The target is an antitoxin Xre/MbcA/ParS-like toxin-binding domain-containing protein from Acidobacteriota.

Target sequence, possibly a single domain: MTSPAAVARLVPVIAHAVAVFGDEQKATHWLSTPLPLLDNRAPAELLVTDDGIELVERTLTRIEHNIPS

Starting nanobody, numbered sequentially along the chain: QVQLQESGGGLVQAGGSLTLSCAVSGLTGRIIIMGWFRQAPGKEREFVAAIVTLIRLTYYTDSVKGRFTISRDNAKNTVFLQMNSLKPEDTAVYYCAAITLNGDYYPSGDDDFNYWGQGTQVTVSS

Here is the predicted structure of the unmutated complex.
């Protein structure tokens, strides 16, 4: 939280959200929206711990890669 | 590309305040994190503060918490560092820096700020 390494860990997450939703405004909206899948927490609330970052990344991966059926 | 230019540095007495500005130009829609670093003579450059531009997350090194505030003016593409209760140990060249998306969906870099300003001198006299 207090070092450049901690701040930079958010780079892949934010980049991934922008790529999934197509632009920065849509990514910002998603990051700020409470989601039932995250126990009604917004993804941005989770970006303060390593576990939260990982959970948000997994969530983005599921959205991006629609499981073929 | 992105260009960063700092301003607002100068001489100030201990206990005083300064506001640093970082004007951002070029392809600014790709910036995801803005930060301030500082380097005192004979020391390594150290992190001061950062803001995640898309959401309201700010980070500070311990030595400036409660005294410095990073903020952003979206309309002007400008990032600020409000420095209050300045101490002689805050004397340094202050650099604005940015992390941008390189067009990759999954950035291959780890944690390096990839754009830097030229620096502005802050001198705090006792």
């Amino acid at each position: 939280m207090t070092s450049p390494a901690a701040v930079a860990r958010l780079v892949p997450v934010i980049a991934h959200a922008v790529a999934v939703f197509g632009d920065e405004q849509k990514a910002t909206h998603w990051l700020s929206t409470p989601l039932p899948l995250l126990d009604n927490r917004a993804p941005a609330e989770l970006l303060v711990t390593d576990d939260g970052i990982e959970l948000v990344e997994r969530t983005l991966t599921r959205i991006e890669h629609n499981i073929p059926s | 590309q992105v260009q960063l230019q700092e301003s607002g540095g100068g001489l100030v007495q201990a206990g005083g305040s300064l506001t640093l500005s970082c004007a951002v130009s070029g392809l600014t829609g790709r910036i995801i994190i803005m930060g301030w670093f500082r380097q005192a003579p004979g020391k390594e450059r150290e992190f001061v503060a950062a803001i995640v531009t898309l959401i309201r997350l700010t980070y500070y090194t311990d030595s400036v918490k409660g005294r410095f505030t990073i903020s952003r003016d979206n309309a002007k593409n400008t990032v600020f560092l409000q420095m209050n209760s300045l101490k002689p140990e805050d004397t340094a060249v202050y650099y604005c820096a940015a992390i941008t998306l390189n067009g990759d969906y999954y950035p291959s870099g780890d944690d390096d700020f990839n754009y830097w300003g030229q620096g502005t001198q802050v001198t705090v006299s006792s």

All structures and changes in binding described here are computed predictions, not measurements.

What is the binding verdict on Tyr105Thr? In the starting design, our template, this CDR3 tyrosine rests against the target's His16.

Result: Indifferent, with no real change predicted, so the template stays. Threonine finds no steady partner, and the binder's Ile99 loses its contact with target Ala8. Neither lost contact appears essential.

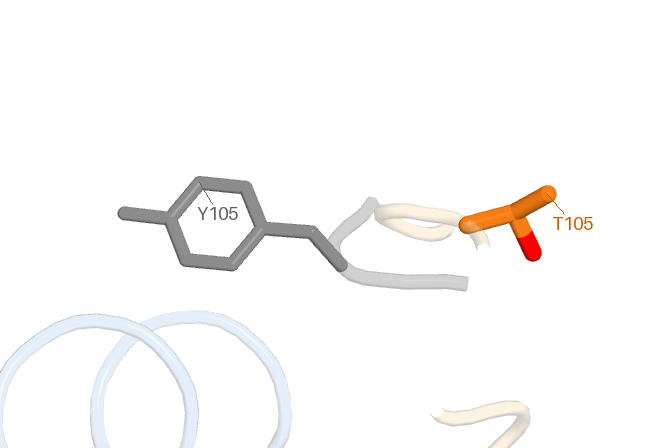
Tyr105Thr, with the old binder overlaid on the new pose, old side chain gray and new orange; target residues, blue in close-ups, are too distant to draw. Dashes in these pictures mark polar contacts in a single prediction; the description keeps to bonds found in a majority of the models.

Is Tyr106Ser predicted to leave the target bound more firmly than the template does? This neighboring CDR3 tyrosine has no stable contact with the target.

Result: No, about as firmly in the prediction, and the mutation is set aside. Serine makes no contact either, so the ring probably had little to contribute.

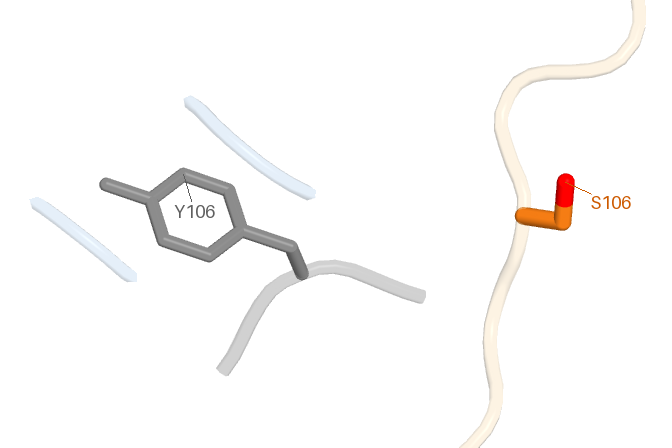
Tyr106Ser, with the old binder overlaid on the new pose and no target residue near enough to draw.

Does Tyr105Glu enhance predicted binding? It puts a negative charge in place of the ring that lies against target His16.

Result: No, predicted binding is essentially unaltered, and the template stands. Glutamate forms no lasting pair with the histidine or any other target residue.

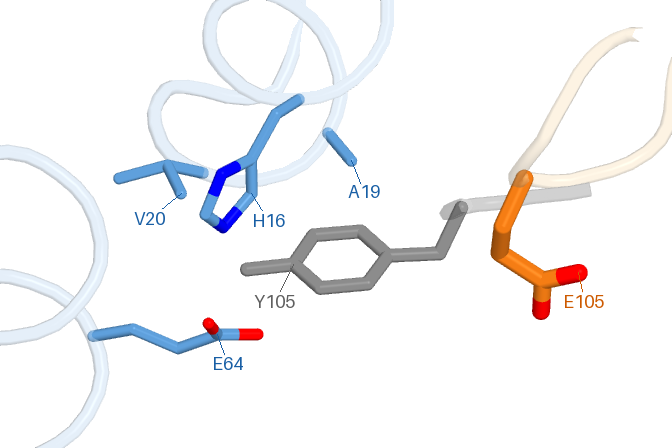
Tyr105Glu with target His16, Ala19, Val20 and Glu64.

After Thr53Arg, is the nanobody expected to bind more or less avidly? Thr53 sits in CDR2 and has no steady hold on the target.

Result: More avidly, the prediction suggests, and this mutant becomes the template. Arg53 forms a salt bridge with Glu24, on a target helix. The binder's Ile33 also gains contact with target Val11, and its Tyr106 with target Ala19. The likely explanation is that arginine supplies both the reach and the positive charge that threonine lacks.

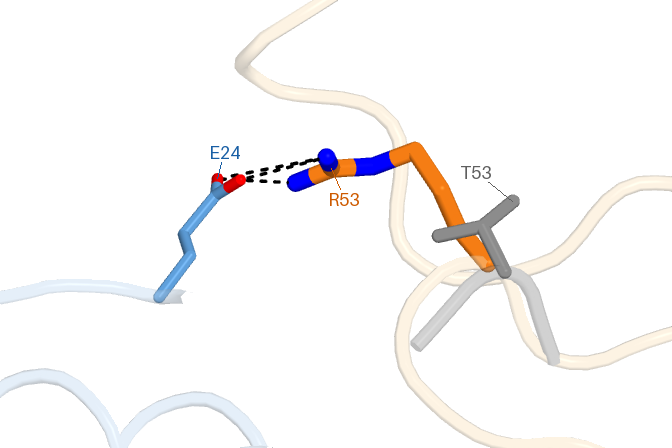
Thr53Arg with target Glu24.

What should we expect of Phe113Arg? In the template, this CDR3 phenylalanine lies against Pro4, near the target's N-terminus.

Result: Unfavorable, with weaker binding predicted, so Phe113 stays. The mutant cannot be placed reliably on the target, leaving its contacts unknown. Aromatic rings stack well against proline, and a flexible, charged side chain is probably a poor substitute.

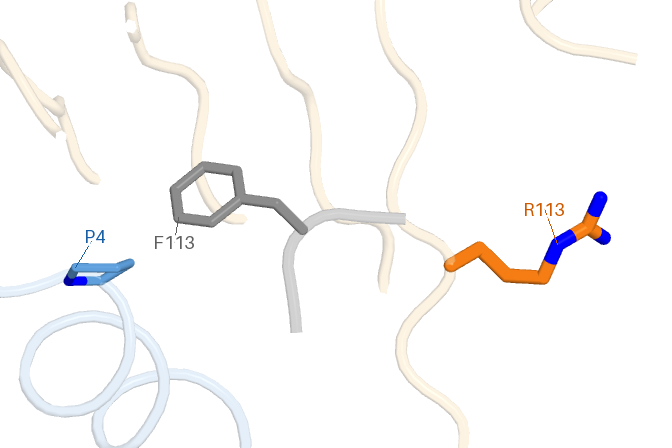
Phe113Arg, overlaid on the template's pose, with target Pro4.

Is the target predicted to be held more firmly after Leu57Asn? This CDR2 leucine makes a nonpolar contact with Leu47, in a target loop.

Result: Yes, far more firmly by prediction, and the new template carries both Arg53 and Asn57. Asparagine hydrogen-bonds to the backbone of target Ala44. The gain comes even though the binder's Tyr106 loses its contact with target Ala19 and a hydrogen bond to target Glu64. A short amide that satisfies a backbone group seems to suit this spot better than a hydrophobic side chain.

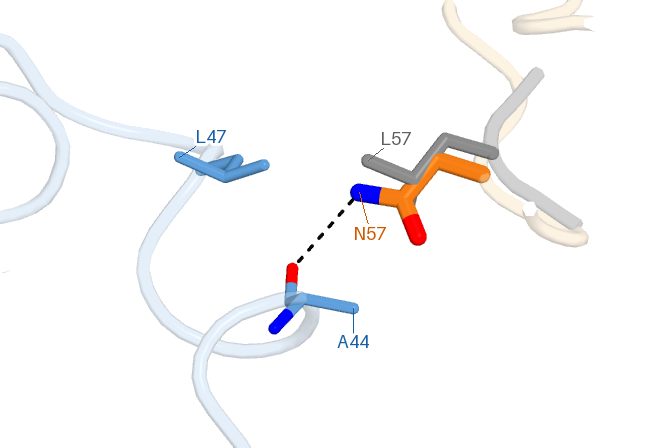
Leu57Asn with target Ala44 and Leu47.

Does the Leu101Lys mutant improve computed binding? Leu101, in CDR3, covers the target's helical residues Val11 and Ala15.

Result: No, computed binding is about the same, and leucine is kept. Lysine forms a salt bridge with target Glu24, while the binder's Tyr106 settles against target Ile14, Ala15 and Val18. However, the binder's Ile32 and Val52 lose target Ile14, and its Ile33 loses target Val11. The gains and losses may cancel, and Glu24 already has a partner in the template.

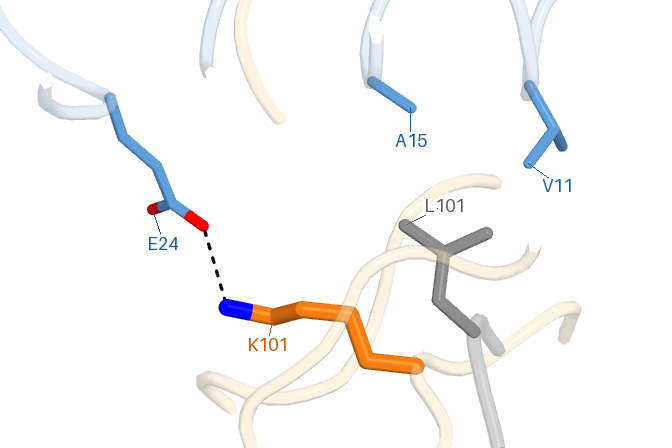
Leu101Lys with target Val11, Ala15 and Glu24.

Is Ile55Lys expected to make the nanobody more avid or less? This CDR2 isoleucine nestles against Leu31 on a target helix.

Result: Much less avid, according to the prediction, so Ile55 remains. No trustworthy binding arrangement emerges for the mutant. Presumably a charged group is costly in a nonpolar site, where it would have to give up water without adequate compensation.

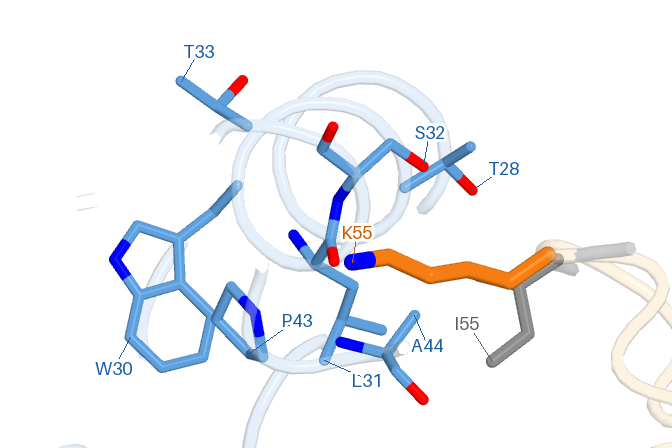
Ile55Lys, overlaid on the template's pose, with target residues including Thr28, Leu31, Ser32 and Ala44.

What is the verdict on Ile33Phe? Ile33, in CDR1, meets target Val7 and Val11, which lie a helical turn apart.

Result: Strongly unfavorable, with much weaker binding predicted, and the template is unchanged. Phenylalanine keeps both contacts and adds target Leu10 and Ile14, so the contacts alone do not explain the loss. The rigid ring may crowd a space that isoleucine already fills well.

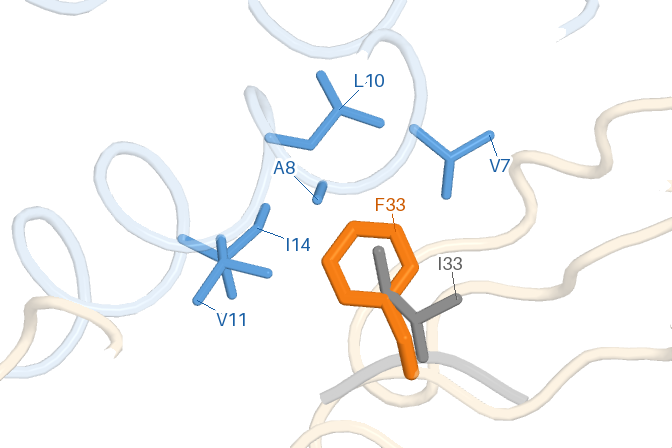
Ile33Phe with target Val7, Ala8, Leu10, Val11 and Ile14.

Would Tyr105Asp be expected to give a firmer grip than the template has? In the current template, Tyr105 only grazes the target's Pro12.

Result: No, the modelled grip is about as firm, and the mutation is dropped. Aspartate has no steady partner. The binder's Tyr106 picks up target Ala15 and its Pro107 picks up target Val11, apparently without net benefit.

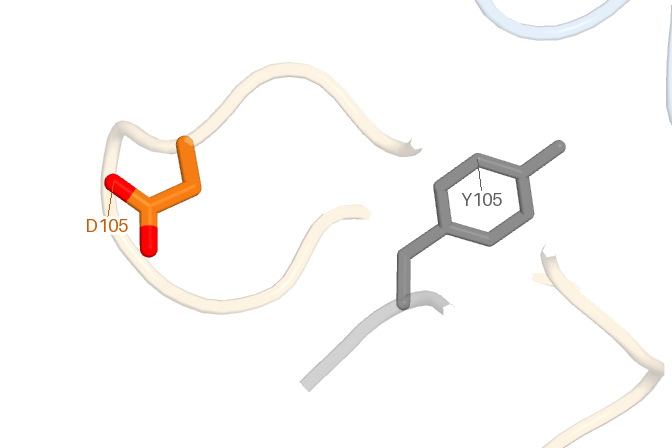
Tyr105Asp, with the old binder overlaid on the new pose and no target residue within drawing range.

Does Arg53Gly enhance modelled binding? The template's arginine forms the salt bridge with target Glu24.

Result: No, it sharply reduces predicted binding, so Arg53 is retained. The bridge disappears, the binder's Ile32 and Ile33 lose target Val11, and its Leu54 loses target Ile14. New contacts, from binder Leu54 to target Thr28 and binder Ile55 to target Ala44, do not compensate. Since arginine outperforms both threonine and glycine, the charge pair probably matters, though glycine may also make CDR2 too flexible.

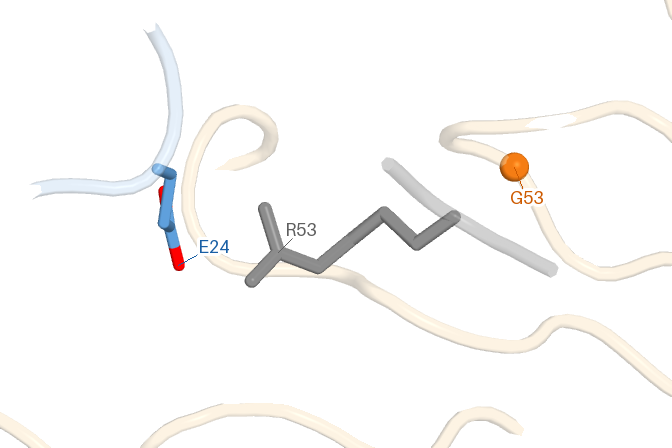
Arg53Gly with target Glu24.

After Ile55Met, is predicted binding more or less avid? The branched side chain against target Leu31 becomes a longer, unbranched one that is still nonpolar.

Result: Less avid, it seems from the prediction, and isoleucine stays. Methionine keeps target Leu31 and also reaches Ala44 and Leu47. Its penalty is smaller than lysine's, consistent with a nonpolar site, but its flexibility may make it a poorer fit than compact isoleucine.

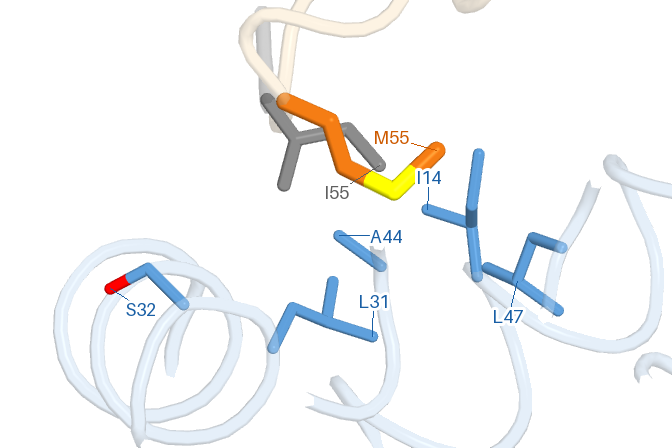
Ile55Met with target Ile14, Leu31, Ser32, Ala44 and Leu47.

How should we judge Tyr105Gly? It removes the whole side chain that brushes target Pro12.

Result: Indifferent, with no real change in computed binding, and the template holds. Glycine makes no steady contact, suggesting that the interface does not rely on this side chain.

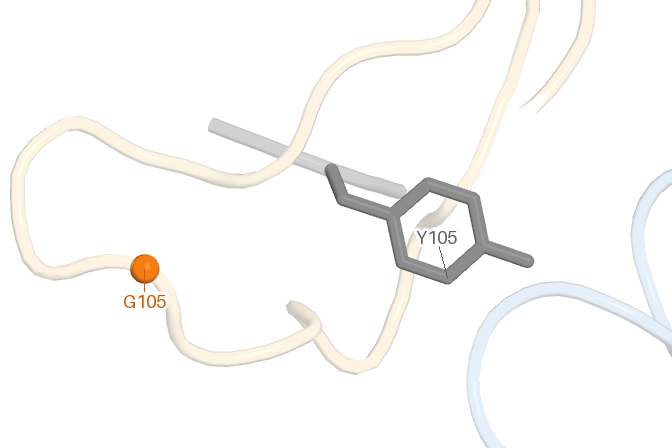
Tyr105Gly, with the old binder overlaid on the new pose and no target residue close enough to show.

Is Ile55Thr predicted to leave the target more firmly bound? Threonine keeps the branching of the isoleucine that meets target Leu31, but is smaller and carries a hydroxyl.

Result: No, far less firmly in the prediction, so Ile55 is kept. Threonine touches target Leu31 and Ala44, and the binder's Tyr105 gains target Ala19, but the backbone hydrogen bond between binder Leu54 and target Thr28 is lost. Taken with lysine and methionine, this suggests that position 55 needs both nonpolar bulk and a particular shape, perhaps partly to hold its neighbor in place.

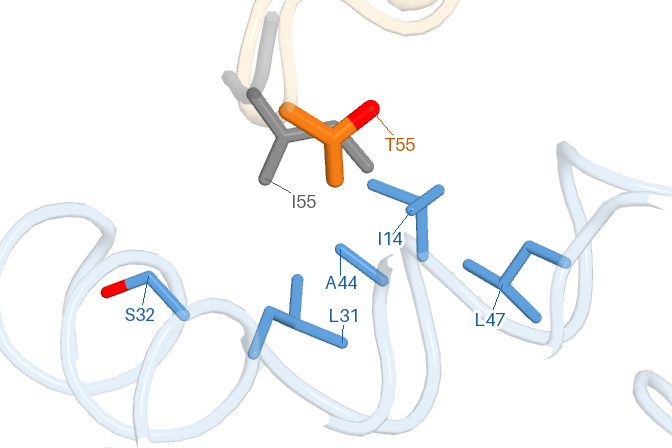
Ile55Thr with target Ile14, Leu31, Ser32, Ala44 and Leu47.

Does the Pro107Asn mutant strengthen computed binding? This CDR3 proline has no persistent contact with the target.

Result: No, binding is predicted to be much the same, and the template stays. Asparagine also lacks a partner, although the binder's Ile55 gains target Ala44. The loop apparently does not depend on proline's rigidity here.

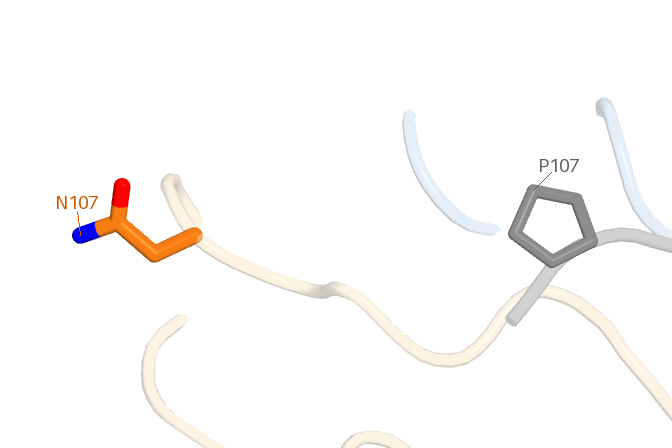
Pro107Asn, with the old binder overlaid on the new pose and no target residue near enough to appear.

What does Tyr105Glu do to binding now that the template carries Arg53 and Asn57? The tyrosine being replaced only skims target Pro12.

Result: Apparently very little, as predicted binding looks unchanged, and the mutation is not adopted. Glutamate again finds no steady partner. Threonine, aspartate, glutamate and glycine all perform like tyrosine, as one would expect at the fringe of an interface.

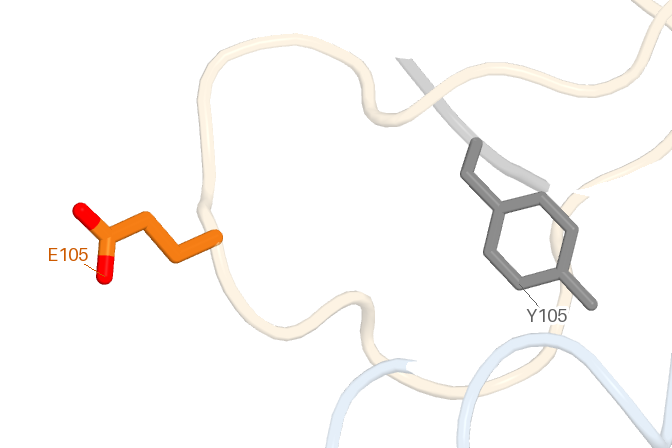
Tyr105Glu, with the old binder overlaid on the new pose and no target residue within drawing range.

What is the binding verdict on Leu101Met? It swaps the leucine over target Val11 and Ala15 for a more flexible nonpolar residue.

Result: Indifferent, with no real change predicted, so Leu101 remains. Methionine holds no stable contact with the target. Since lysine is tolerated too, the leucine's own packing probably contributes little.

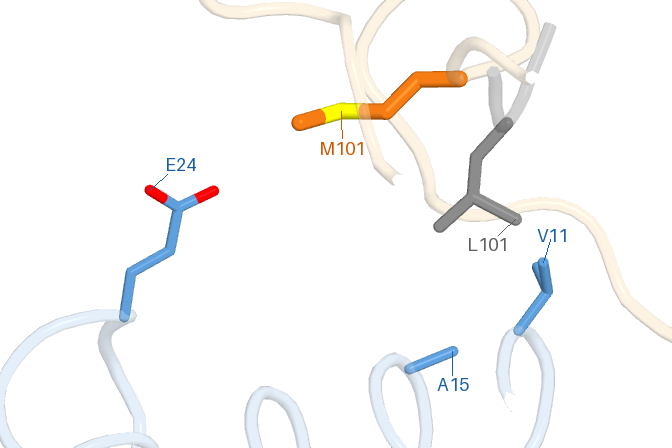
Leu101Met with target Val11, Ala15 and Glu24.

Is the target predicted to be bound more firmly with Tyr59Trp than with the template? This CDR2 tyrosine lies against target Met1, Val7 and Leu10 and hydrogen-bonds to the backbone of target Leu47.

Result: No, far less firmly by prediction, and Tyr59 stays. Tryptophan keeps the nonpolar contacts but loses the hydrogen bond. The missing hydroxyl is a likely cause, though the larger ring may also fit poorly.

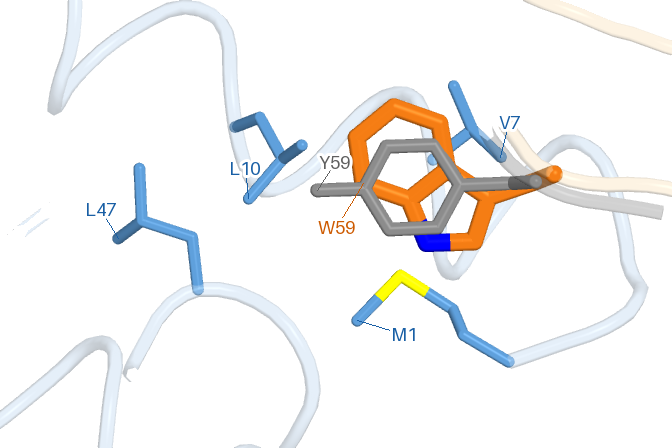
Tyr59Trp with target Met1, Val7, Leu10 and Leu47.

The best design overall carries Thr53Arg and Leu57Asn. It has a confidently modelled interface and is predicted to bind far better than the starting nanobody.

Its sequence: QVQLQESGGGLVQAGGSLTLSCAVSGLTGRIIIMGWFRQAPGKEREFVAAIVRLIRNTYYTDSVKGRFTISRDNAKNTVFLQMNSLKPEDTAVYYCAAITLNGDYYPSGDDDFNYWGQGTQVTVSS

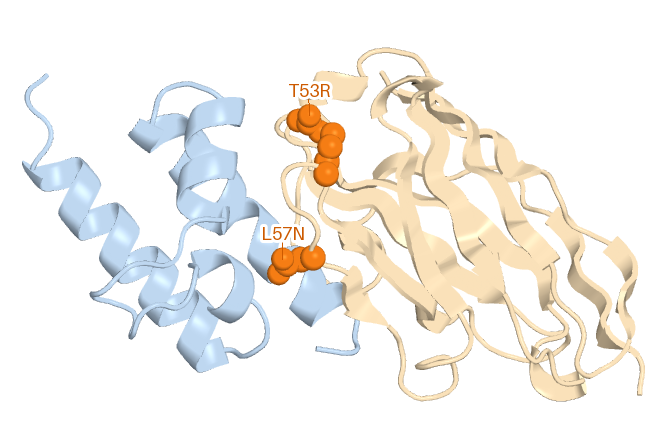
The final complex, with the target pale blue, the binder pale orange and the mutated side chains, Arg53 and Asn57, as orange spheres.

So what does this target want from a binder? The predictions favor closely fitted nonpolar side chains over its helical Val7, Leu10, Val11 and Ile14. The binder covers this patch with residues including Ile32, Ile33, Val52 and Tyr59, and isoleucine suits position 33 much better than phenylalanine. The binder's Phe37, Phe47 and Phe113 gather around target Pro4, although only position 113 is tested.

In CDR2, the predictions favor a long, positive side chain at 53 for target Glu24, isoleucine at 55 for target Leu31, a short amide at 57 for the backbone of target Ala44, and tyrosine at 59 for the backbone of target Leu47. They also point to preserving the backbone hydrogen bond between binder Leu54 and target Thr28.

The changes to avoid, by these predictions, are larger rings at binder positions 33 and 59, glycine at 53, a charged, polar or more flexible residue at 55, and arginine at 113. Binder positions 101 and 105 to 107 tolerate the mutations tried but gain nothing from them. Throughout, fit and well-placed polar partners appear to matter more than touching additional target residues.